Substitutions in a minibinder against very short patch repair endonuclease

The target was very short patch repair endonuclease from Pseudomonadota.

Target sequence: MADVVDRVTRSRMMSGIKGRNTLPELVVRRALHAAGFRYRLHAADLPGRPDIVLPKHRAVILIHGCFWHRHPGCRFTTTPATRPEFWAEKFARNVERDARNQQALQAMGWRIATVWECGVRQLDQHGIESLIAWICSDDSEYEERASPM

Starting binder sequence: QITKKEMIEEFNEILEDDEEDFDDLQMLLADWEKEGGDGSKKGQIEFTKSELKSIRERIVKIKEYIEELKQ

Predicted complex (target, then binder):
């Protein structure tokens, strides 16, 4: 009885601990809310604690900072010249962890949208509508990124 | 359903990851500042400082929630 955390308390606490890239997550969350979607945040029972989970649509949205998640070909994916072996190893572990988490989510039947920070910076109504169309589709994967340069 | 013990364990796992990330961000900031003595790394420095602020606020909040759950 006293040992159980009620749903309201759990939801409040999980909502109160925001991710490291809170602005891109907030932009996406606000768009989904405005469109009438119900979602869960930071599901701890799923591989990688995906940022946004839409159970009705069997979909997760992963919001990736380009620097830490090493977005290929992206101008924001910079590398310090100081301690290059340390940073190379740290970044390699992040990429490997991301790949494992995505594979595990897919094995569980989740459809995955990857929303890069650079994509959120350019996100307009068309991009929002495209993400929403994907959520309502049967397509297994989606990516929101800045246009290639 | 989740017990207080289970939720504290979950928060401690998140806290451990966040404290490691905080240390990494401090190291990253030092590296950018060392490289950016000529102002060339201004954007990277500001990015890193913003990340440090965010993660520190998150660490504080998690610790507050753990204390609340122990009551």
């Amino acid at each position: 009885m006293a040992d159980v955390v009620d749903r309201v308390t759990r939801s409040r606490m999980m909502s109160g601990i925001k991710g490291r890239n809170t602005l891109p997550e907030l932009v996406v969350r606000r768009a989904l809310h405005a469109a009438g979607f119900r979602y869960r945040l930071h599901a701890a029972d799923l591989p990688g604690r995906p940022d946004i989970v839409l159970p009705k649509h069997r979909a997760v949205i992963l919001i990736h900072g380009c620097f830490w998640h090493r977005h290929p070909g992206c101008r924001f994916t910079t590398t310090p010249a100081t301690r290059p072996e340390f940073w190379a190893e740290k970044f390699a572990r992040n990429v490997e962890r991301d790949a494992r988490n995505q594979q595990a989510l897919q094995a569980m039947g989740w459809r995955i949208a990857t929303v890069w920070e650079c994509g959120v910076r350019q996100l307009d109504q068309h991009g929002i509508e495209s993400l929403i169309a994907w959520i309502c589709s049967d397509d297994s994967e989606y990516e929101e990124r800045a246009s290639p340069m | 359903q989740i017990t207080k013990k289970e939720m504290i364990e979950e928060f401690n796992e998140i806290l451990e990851d966040d404290e490691e990330d905080f240390d990494d961000l401090q190291m990253l900031l030092a590296d950018w500042e060392k490289e950016g003595g000529d102002g060339s790394k201004k954007g990277q420095i500001e990015f890193t400082k913003s990340e440090l602020k965010s993660i520190r606020e998150r660490i504080v909040k998690i610790k507050e929630y753990i204390e609340e759950l122990k009551q």

All structures and effects on binding described here were predicted by computation, and none was measured experimentally.

1. Predicted affinity for p.Ile2Thr/p.Glu35Lys/p.Leu69Phe was severely compromised relative to the starting binder, which remained the current lead. Binder Ile2 had rested on target Val5, Leu69 on target Met13, and Glu35 had hydrogen-bonded to the backbone of target Ala81 and Thr82. Lysine's side chain cannot accept such bonds, but no reliable complex emerged to establish the cause.

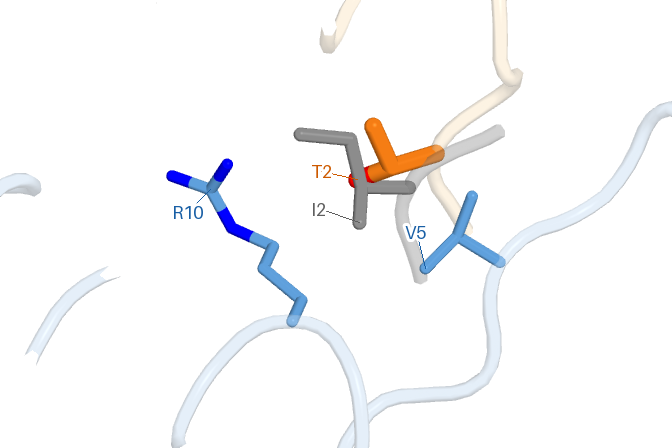
Binder p.Ile2Thr, with the old side chain in gray, the new one in orange, and target Val5 and Arg10 in blue. These views use one predicted model apiece and draw its polar contacts as dashes; only those that persist from model to model count as bonds in the text.

2. Given p.Leu28Met/p.Glu35Asp/p.Arg58Ile, the design was expected to fall short of the current lead in binding. Binder Met28 kept target Phe67 and Trp87 but lost Pro80, while Asp35 only grazed target Thr82 in this design. Binder Ile58 lay against target Gly19, giving up arginine's hydrogen bond to the target Lys18 backbone. New salt bridges elsewhere apparently did not compensate.

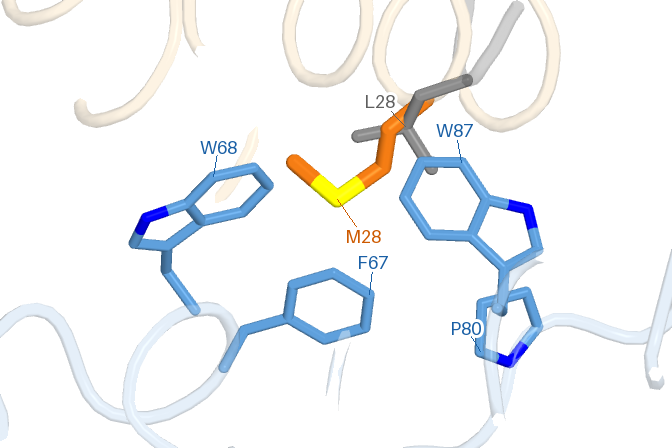
Binder p.Leu28Met with target Phe67, Trp68, Pro80 and Trp87.

3. The sequence containing p.Phe11Ser/p.Glu13Tyr was predicted to bind far more loosely than the current lead. Binder Phe11 had covered target Met13, Met14 and Ile17, and Glu13 had paired with target Arg49. Removing both hydrophobic bulk and a charge may have been responsible, although the new arrangement was uncertain.

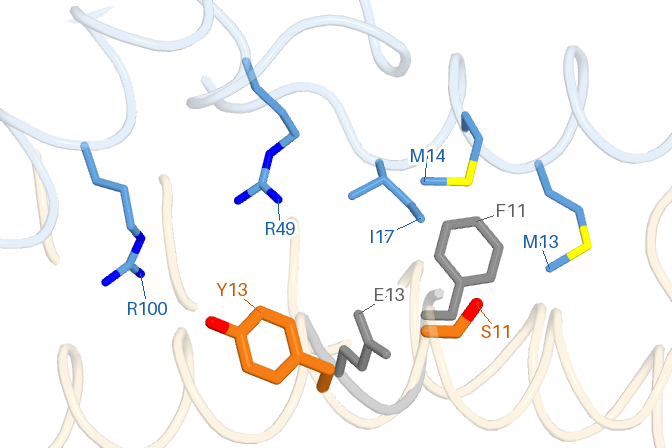
Binder p.Phe11Ser/p.Glu13Tyr with target Met13, Met14, Ile17 and Arg49.

4. With p.Glu20Asp/p.Leu28Trp/p.Trp32Thr/p.Tyr65Thr, modelled target engagement was greatly reduced relative to the current lead. Binder Leu28 and Trp32 had shared target Phe67 and Pro80, Glu20 had paired with target Lys90, and Tyr65 had covered target Met13, Gly16 and Ile17. Resizing all four side chains plausibly spoiled the fit, but the binder could not be placed dependably.

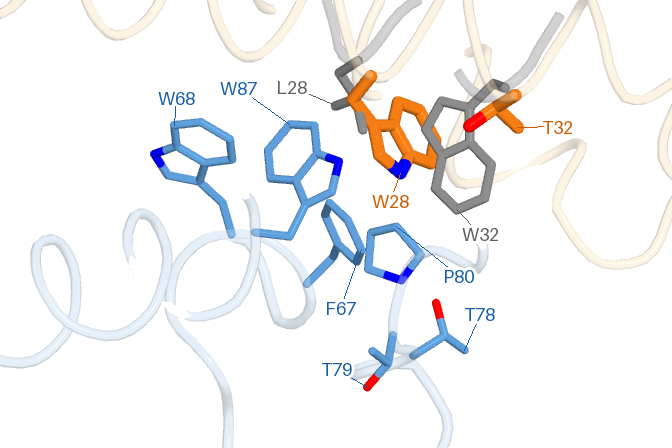
Binder p.Leu28Trp/p.Trp32Thr with target Phe67, Thr79, Pro80 and Trp87.

5. Design p.Phe11Ile/p.Met27Ile, modelled against the target, showed a gain in affinity and became the current lead. Binder Ile11 retained only target Ile17, while Ile27 met target Arg83, Phe86 and Trp87 as methionine had. Binder Ile2 and Asp31 gained packing against target Arg10 and Arg83, respectively. The less flexible isoleucine may have suited the aromatic patch, but neither substitution was tested alone.

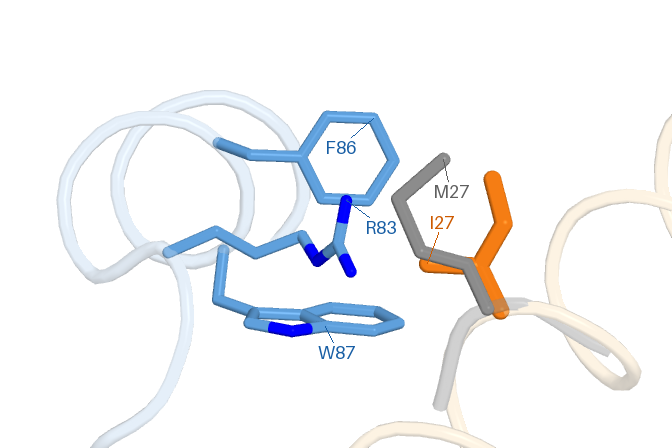
Binder p.Met27Ile with target Arg83, Phe86 and Trp87.

6. The predicted effect of p.Gln1Met/p.Asp24Val/p.Ile27Asp/p.Lys34Ser on affinity was strongly detrimental compared with the current lead. Binder Gln1 had touched target Val4, and Lys34 had skimmed target Thr82. No trustworthy complex was obtained, but valine could not preserve binder Asp24's salt bridge to target Lys90, and a charged Asp27 probably suited target Phe86 and Trp87 poorly.

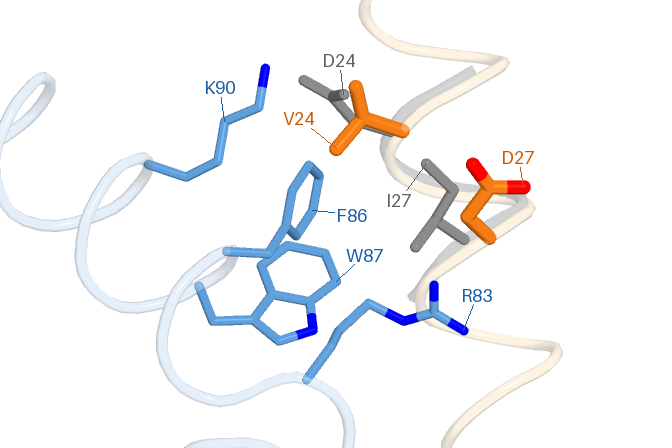
Binder p.Asp24Val/p.Ile27Asp, superimposed on the earlier design's pose, with target Arg83, Phe86, Trp87 and Lys90.

7. Computed affinity for p.Leu28Met/p.Asp31His/p.Glu51Tyr was severely compromised against the current lead. Binder His31 bonded to target Thr82 but lacked aspartate's salt bridge to target Arg83 and hydrogen bond to Trp87. Binder Met28 lost target Trp68 and Pro80, and Tyr51 traded a salt bridge with target Arg20 for contact with Thr22. Binder Ile27 also left its patch, suggesting a wider disturbance.

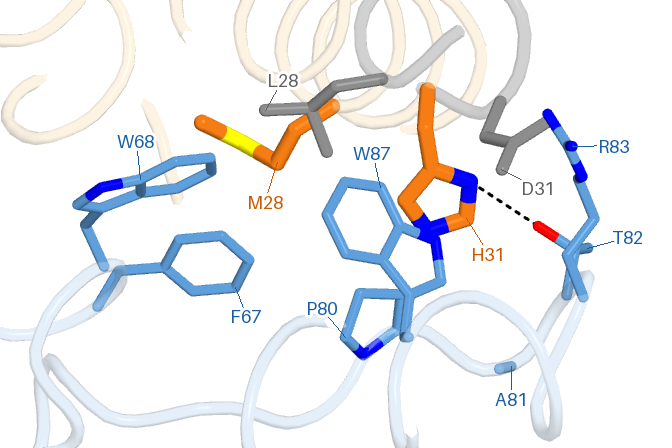
Binder p.Leu28Met/p.Asp31His with target Phe67, Pro80, Thr82, Arg83 and Trp87.

8. Given p.Lys4Phe/p.Asp24Glu/p.Lys34Gln/p.Tyr65Phe, binding was expected to fall far short of the current lead. Binder Phe4 kept the backbone bond to target Asp3, Phe65 kept target Met13 and Ile17, and Gln34 made no lasting contact. The longer Glu24, however, paired with target Arg83 instead of Lys90 and occupied Phe86 and Trp87. The binder shifted and its Ile27 lost both aromatic partners, possibly through competition with Glu24.

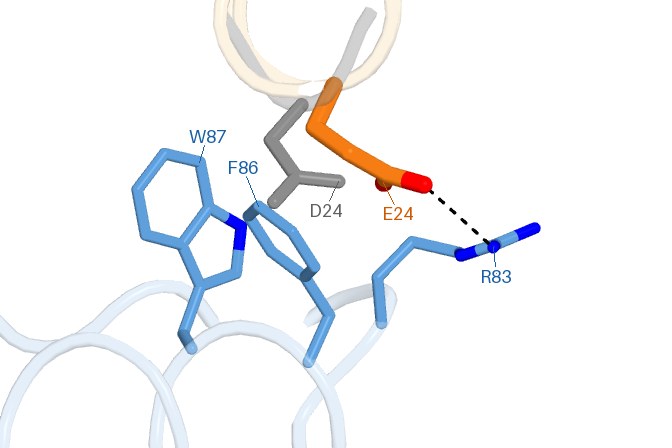
Binder p.Asp24Glu, with the old binder superimposed on the new pose, beside target Arg83, Phe86 and Trp87.

9. The sequence containing p.Met7Leu/p.Asp17Glu/p.Asp21Glu was predicted to bind more tightly and became the current lead. Binder Glu17 and Glu21 formed salt bridges with target Arg49 and Arg20, respectively, where the shorter aspartates had made little or no contact. Binder Leu7 kept target Val5 and Arg10 but lost Met13 and Met14. The acids' added reach may have outweighed the lost packing.

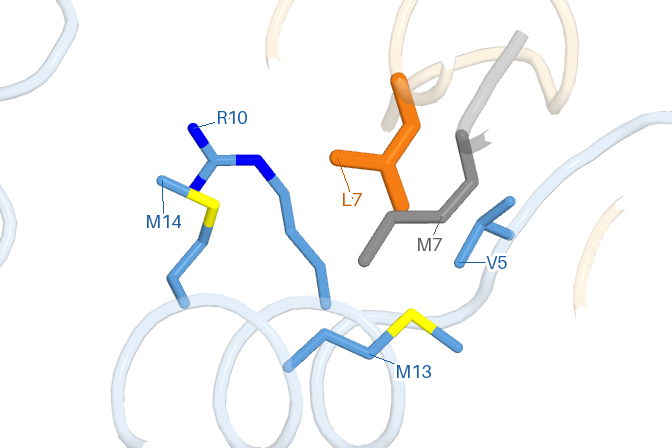
Binder p.Met7Leu with target Val5, Arg10, Met13 and Met14.

10. The computed effect of p.Ile27Glu/p.Leu28Val/p.Glu68Gln on the current lead's affinity was strongly detrimental. Binder Glu27 left the aromatic patch and paired with target Arg83, which lost binder Asp31, so one salt bridge seemingly just replaced another. The shorter Val28 missed target Pro80, and the neutral Gln68 lost the salt bridge to target Arg12.

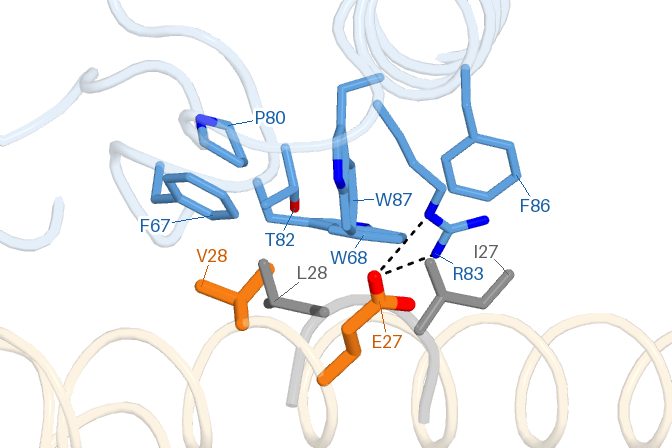
Binder p.Ile27Glu/p.Leu28Val with target Phe67, Pro80, Arg83, Phe86 and Trp87.

11. Predicted affinity for p.Glu13Asp/p.Glu35Asp was severely compromised relative to the current lead. Binder Asp13 gained a salt bridge to target Arg49, but Asp35 lost the hydrogen bonds to target Ala81 and Thr82. Binder Trp32 also came away from target Thr78, Thr79 and Pro80, suggesting that this combination held the whole loop poorly.

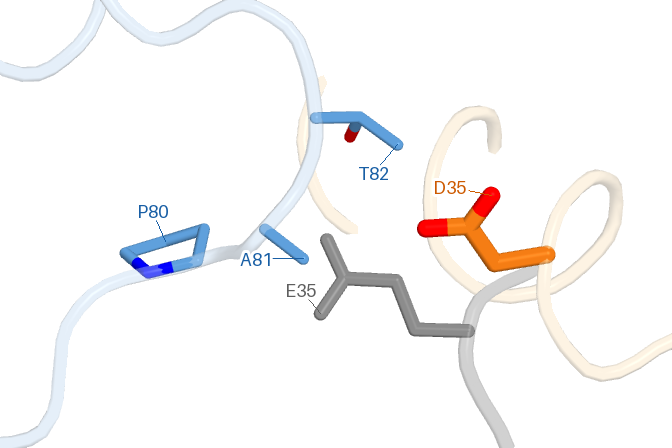
Binder p.Glu35Asp with target Pro80, Ala81 and Thr82.

12. Given p.Ile27Glu/p.Trp32Ser, the design was expected to bind far less well than the current lead. Binder Glu27 paired with target Arg83, this time retaining Phe86 and Trp87. The small Ser32 replaced none of tryptophan's packing along target Thr78 to Pro80, and binder Leu28 also lost that proline. Uncovering the loop was a plausible cause.

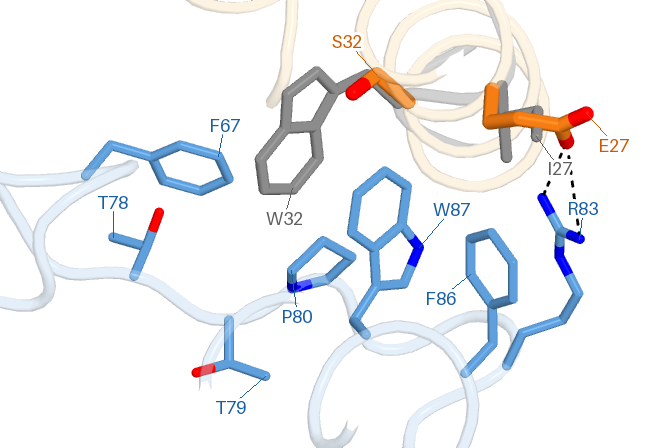
Binder p.Ile27Glu/p.Trp32Ser with target Thr78, Thr79, Pro80, Arg83 and Trp87.

13. The sequence containing p.Ile27Ala/p.Leu28Val was modelled as binding much more loosely than the current lead. Binder Ala27 reached only target Trp87, Val28 again missed target Pro80, and binder Trp32 lost target Thr78 and Thr79. Both replacements were nonpolar, suggesting that this surface required side-chain volume as well as hydrophobicity.

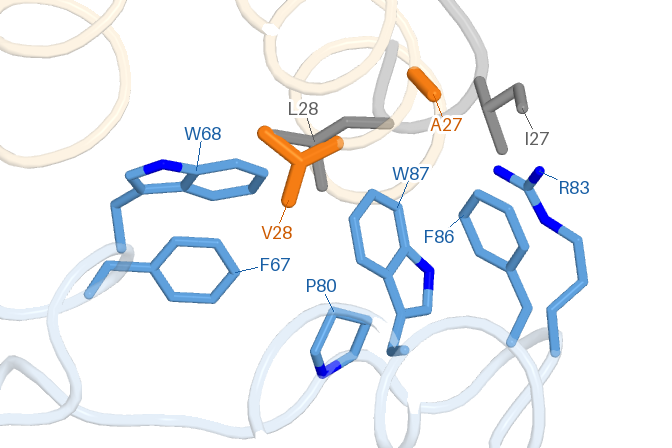
Binder p.Ile27Ala/p.Leu28Val with target Phe67, Pro80, Phe86 and Trp87.

14. With p.Lys4Arg/p.Arg58Lys, predicted target engagement was comparable to the current lead, which was retained. Binder Arg4 preserved the bond to target Asp3, as expected for a backbone interaction. Binder Arg58 had lain near the like-charged target Arg20, whereas Lys58 touched target Ile17 and bonded to its backbone. Both substitutions conserved charge, perhaps explaining their tolerance.

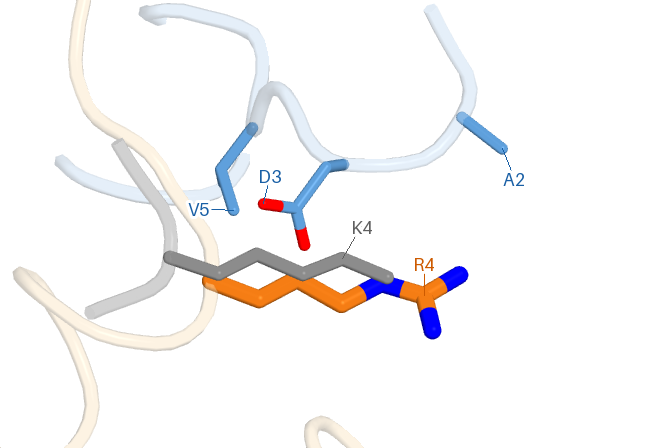
Binder p.Lys4Arg with target Ala2, Asp3 and Val5.

15. Design p.Ile2Val/p.Glu35Lys/p.Glu51Val/p.Arg58Tyr showed a large predicted loss in affinity against the current lead. Binder Ile2 had contacted target Val5 and Arg10, and Arg58 had neighboured target Arg20. The new contacts could not be assigned with confidence. Losing binder Glu51's salt bridge to target Arg20 and reversing the charge beside target Ala81 and Thr82 were both possible causes.

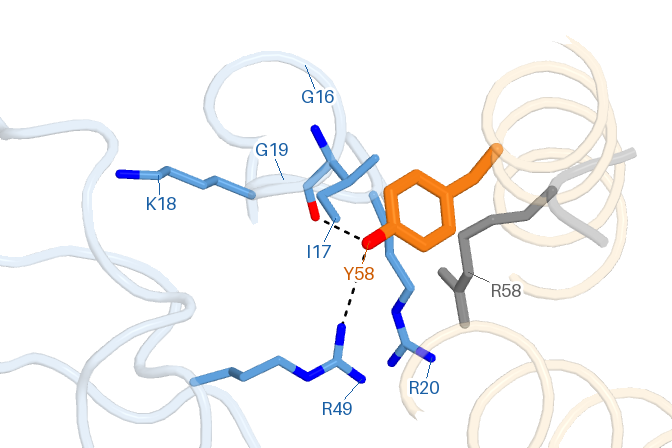
Binder p.Arg58Tyr with target Ile17, Lys18, Gly19 and Arg20.

16. The expected effect of p.Leu7Met/p.Trp32Phe/p.Glu51Gln on the current lead's affinity was detrimental. Binder Met7 recovered target Met13 and Met14, but the smaller ring of Phe32 only brushed target Pro80, and Gln51 lost the salt bridge to target Arg20. The recovered packing apparently did not offset these losses.

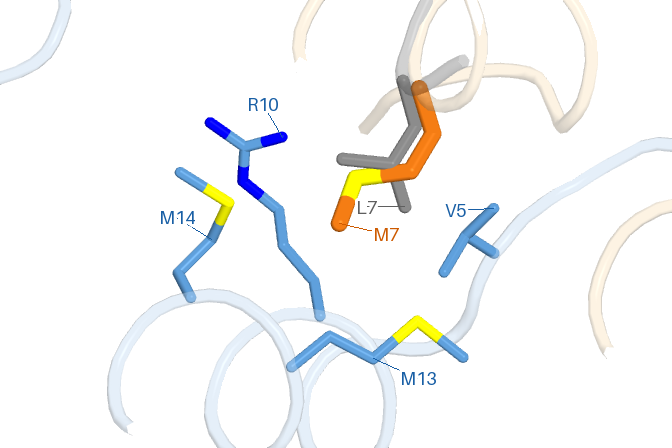
Binder p.Leu7Met with target Val5, Arg10, Met13 and Met14.

17. Predicted affinity for p.Glu13Asp/p.Glu33Lys/p.Glu35Asp/p.Phe47Trp was improved, making this the current lead. Binder Trp47 reached target Phe67, where phenylalanine had made no stable contact, and Glu21 gained a hydrogen bond to target Trp68. Binder Asp35 kept glutamate's bonds to target Ala81 and Thr82, Asp13 grazed target Arg49, and Lys33 had no persistent partner. Because the two aspartates alone had fared badly in design 11, the rescue lay with p.Glu33Lys, p.Phe47Trp or both, with the tryptophan's packing the more direct explanation.

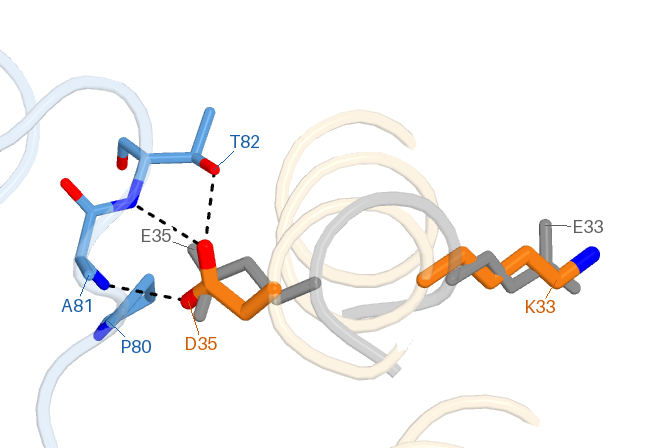
Binder p.Glu33Lys/p.Glu35Asp with target Pro80, Ala81 and Thr82.

Design 17 was the best overall and was predicted to bind far better than the starting binder, with a confidently modelled interface. It combined the substitutions of designs 5, 9 and 17.

Final binder sequence: QITKKELIEEINDILEEDEEEFDDLQILLADWKKDGGDGSKKGQIEWTKSELKSIRERIVKIKEYIEELKQ

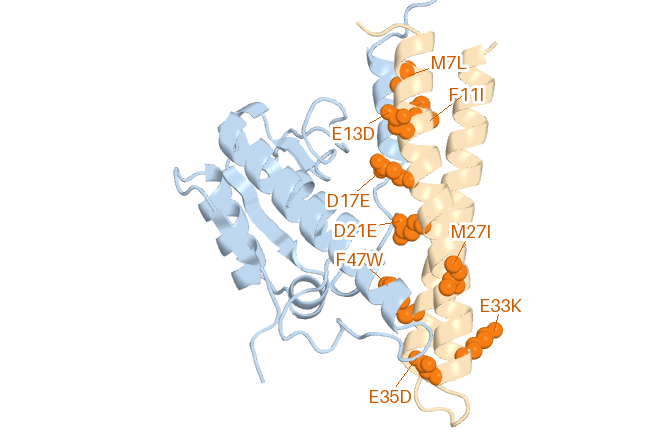
The whole final complex, with the target in pale blue, the binder in pale orange, and side chains differing from the start as orange spheres.

The predictions favored substantial hydrophobic side chains on the binder: Ile27 against target Phe86 and Trp87, Leu28 against target Phe67, Pro80 and Trp87, Trp32 along target Thr78 to Pro80, and Trp47 against target Phe67. In a second patch, binder Ile11, Ile14, Ile62, Tyr65 and Leu69 covered target Met13 and Ile17, while binder positions 2 and 4 bonded through their backbones to the target's N-terminal segment.

They also favored acids able to reach the target's basic residues. Binder Glu10, Glu17, Asp31 and Glu68 paired with target Arg10, Arg49, Arg83 and Arg12, respectively, and binder Glu20 and Asp24 with target Lys90. Binder position 35 suited a hydrogen-bond acceptor for target Ala81 and Thr82, either glutamate or, depending on the surrounding sequence, aspartate.

Although substitutions were always tested in groups, the predictions argued against small or acidic residues at binder position 27, replacing Leu28, shrinking Trp32, placing lysine at position 35, and disturbing the salt bridges of Asp24 and Asp31.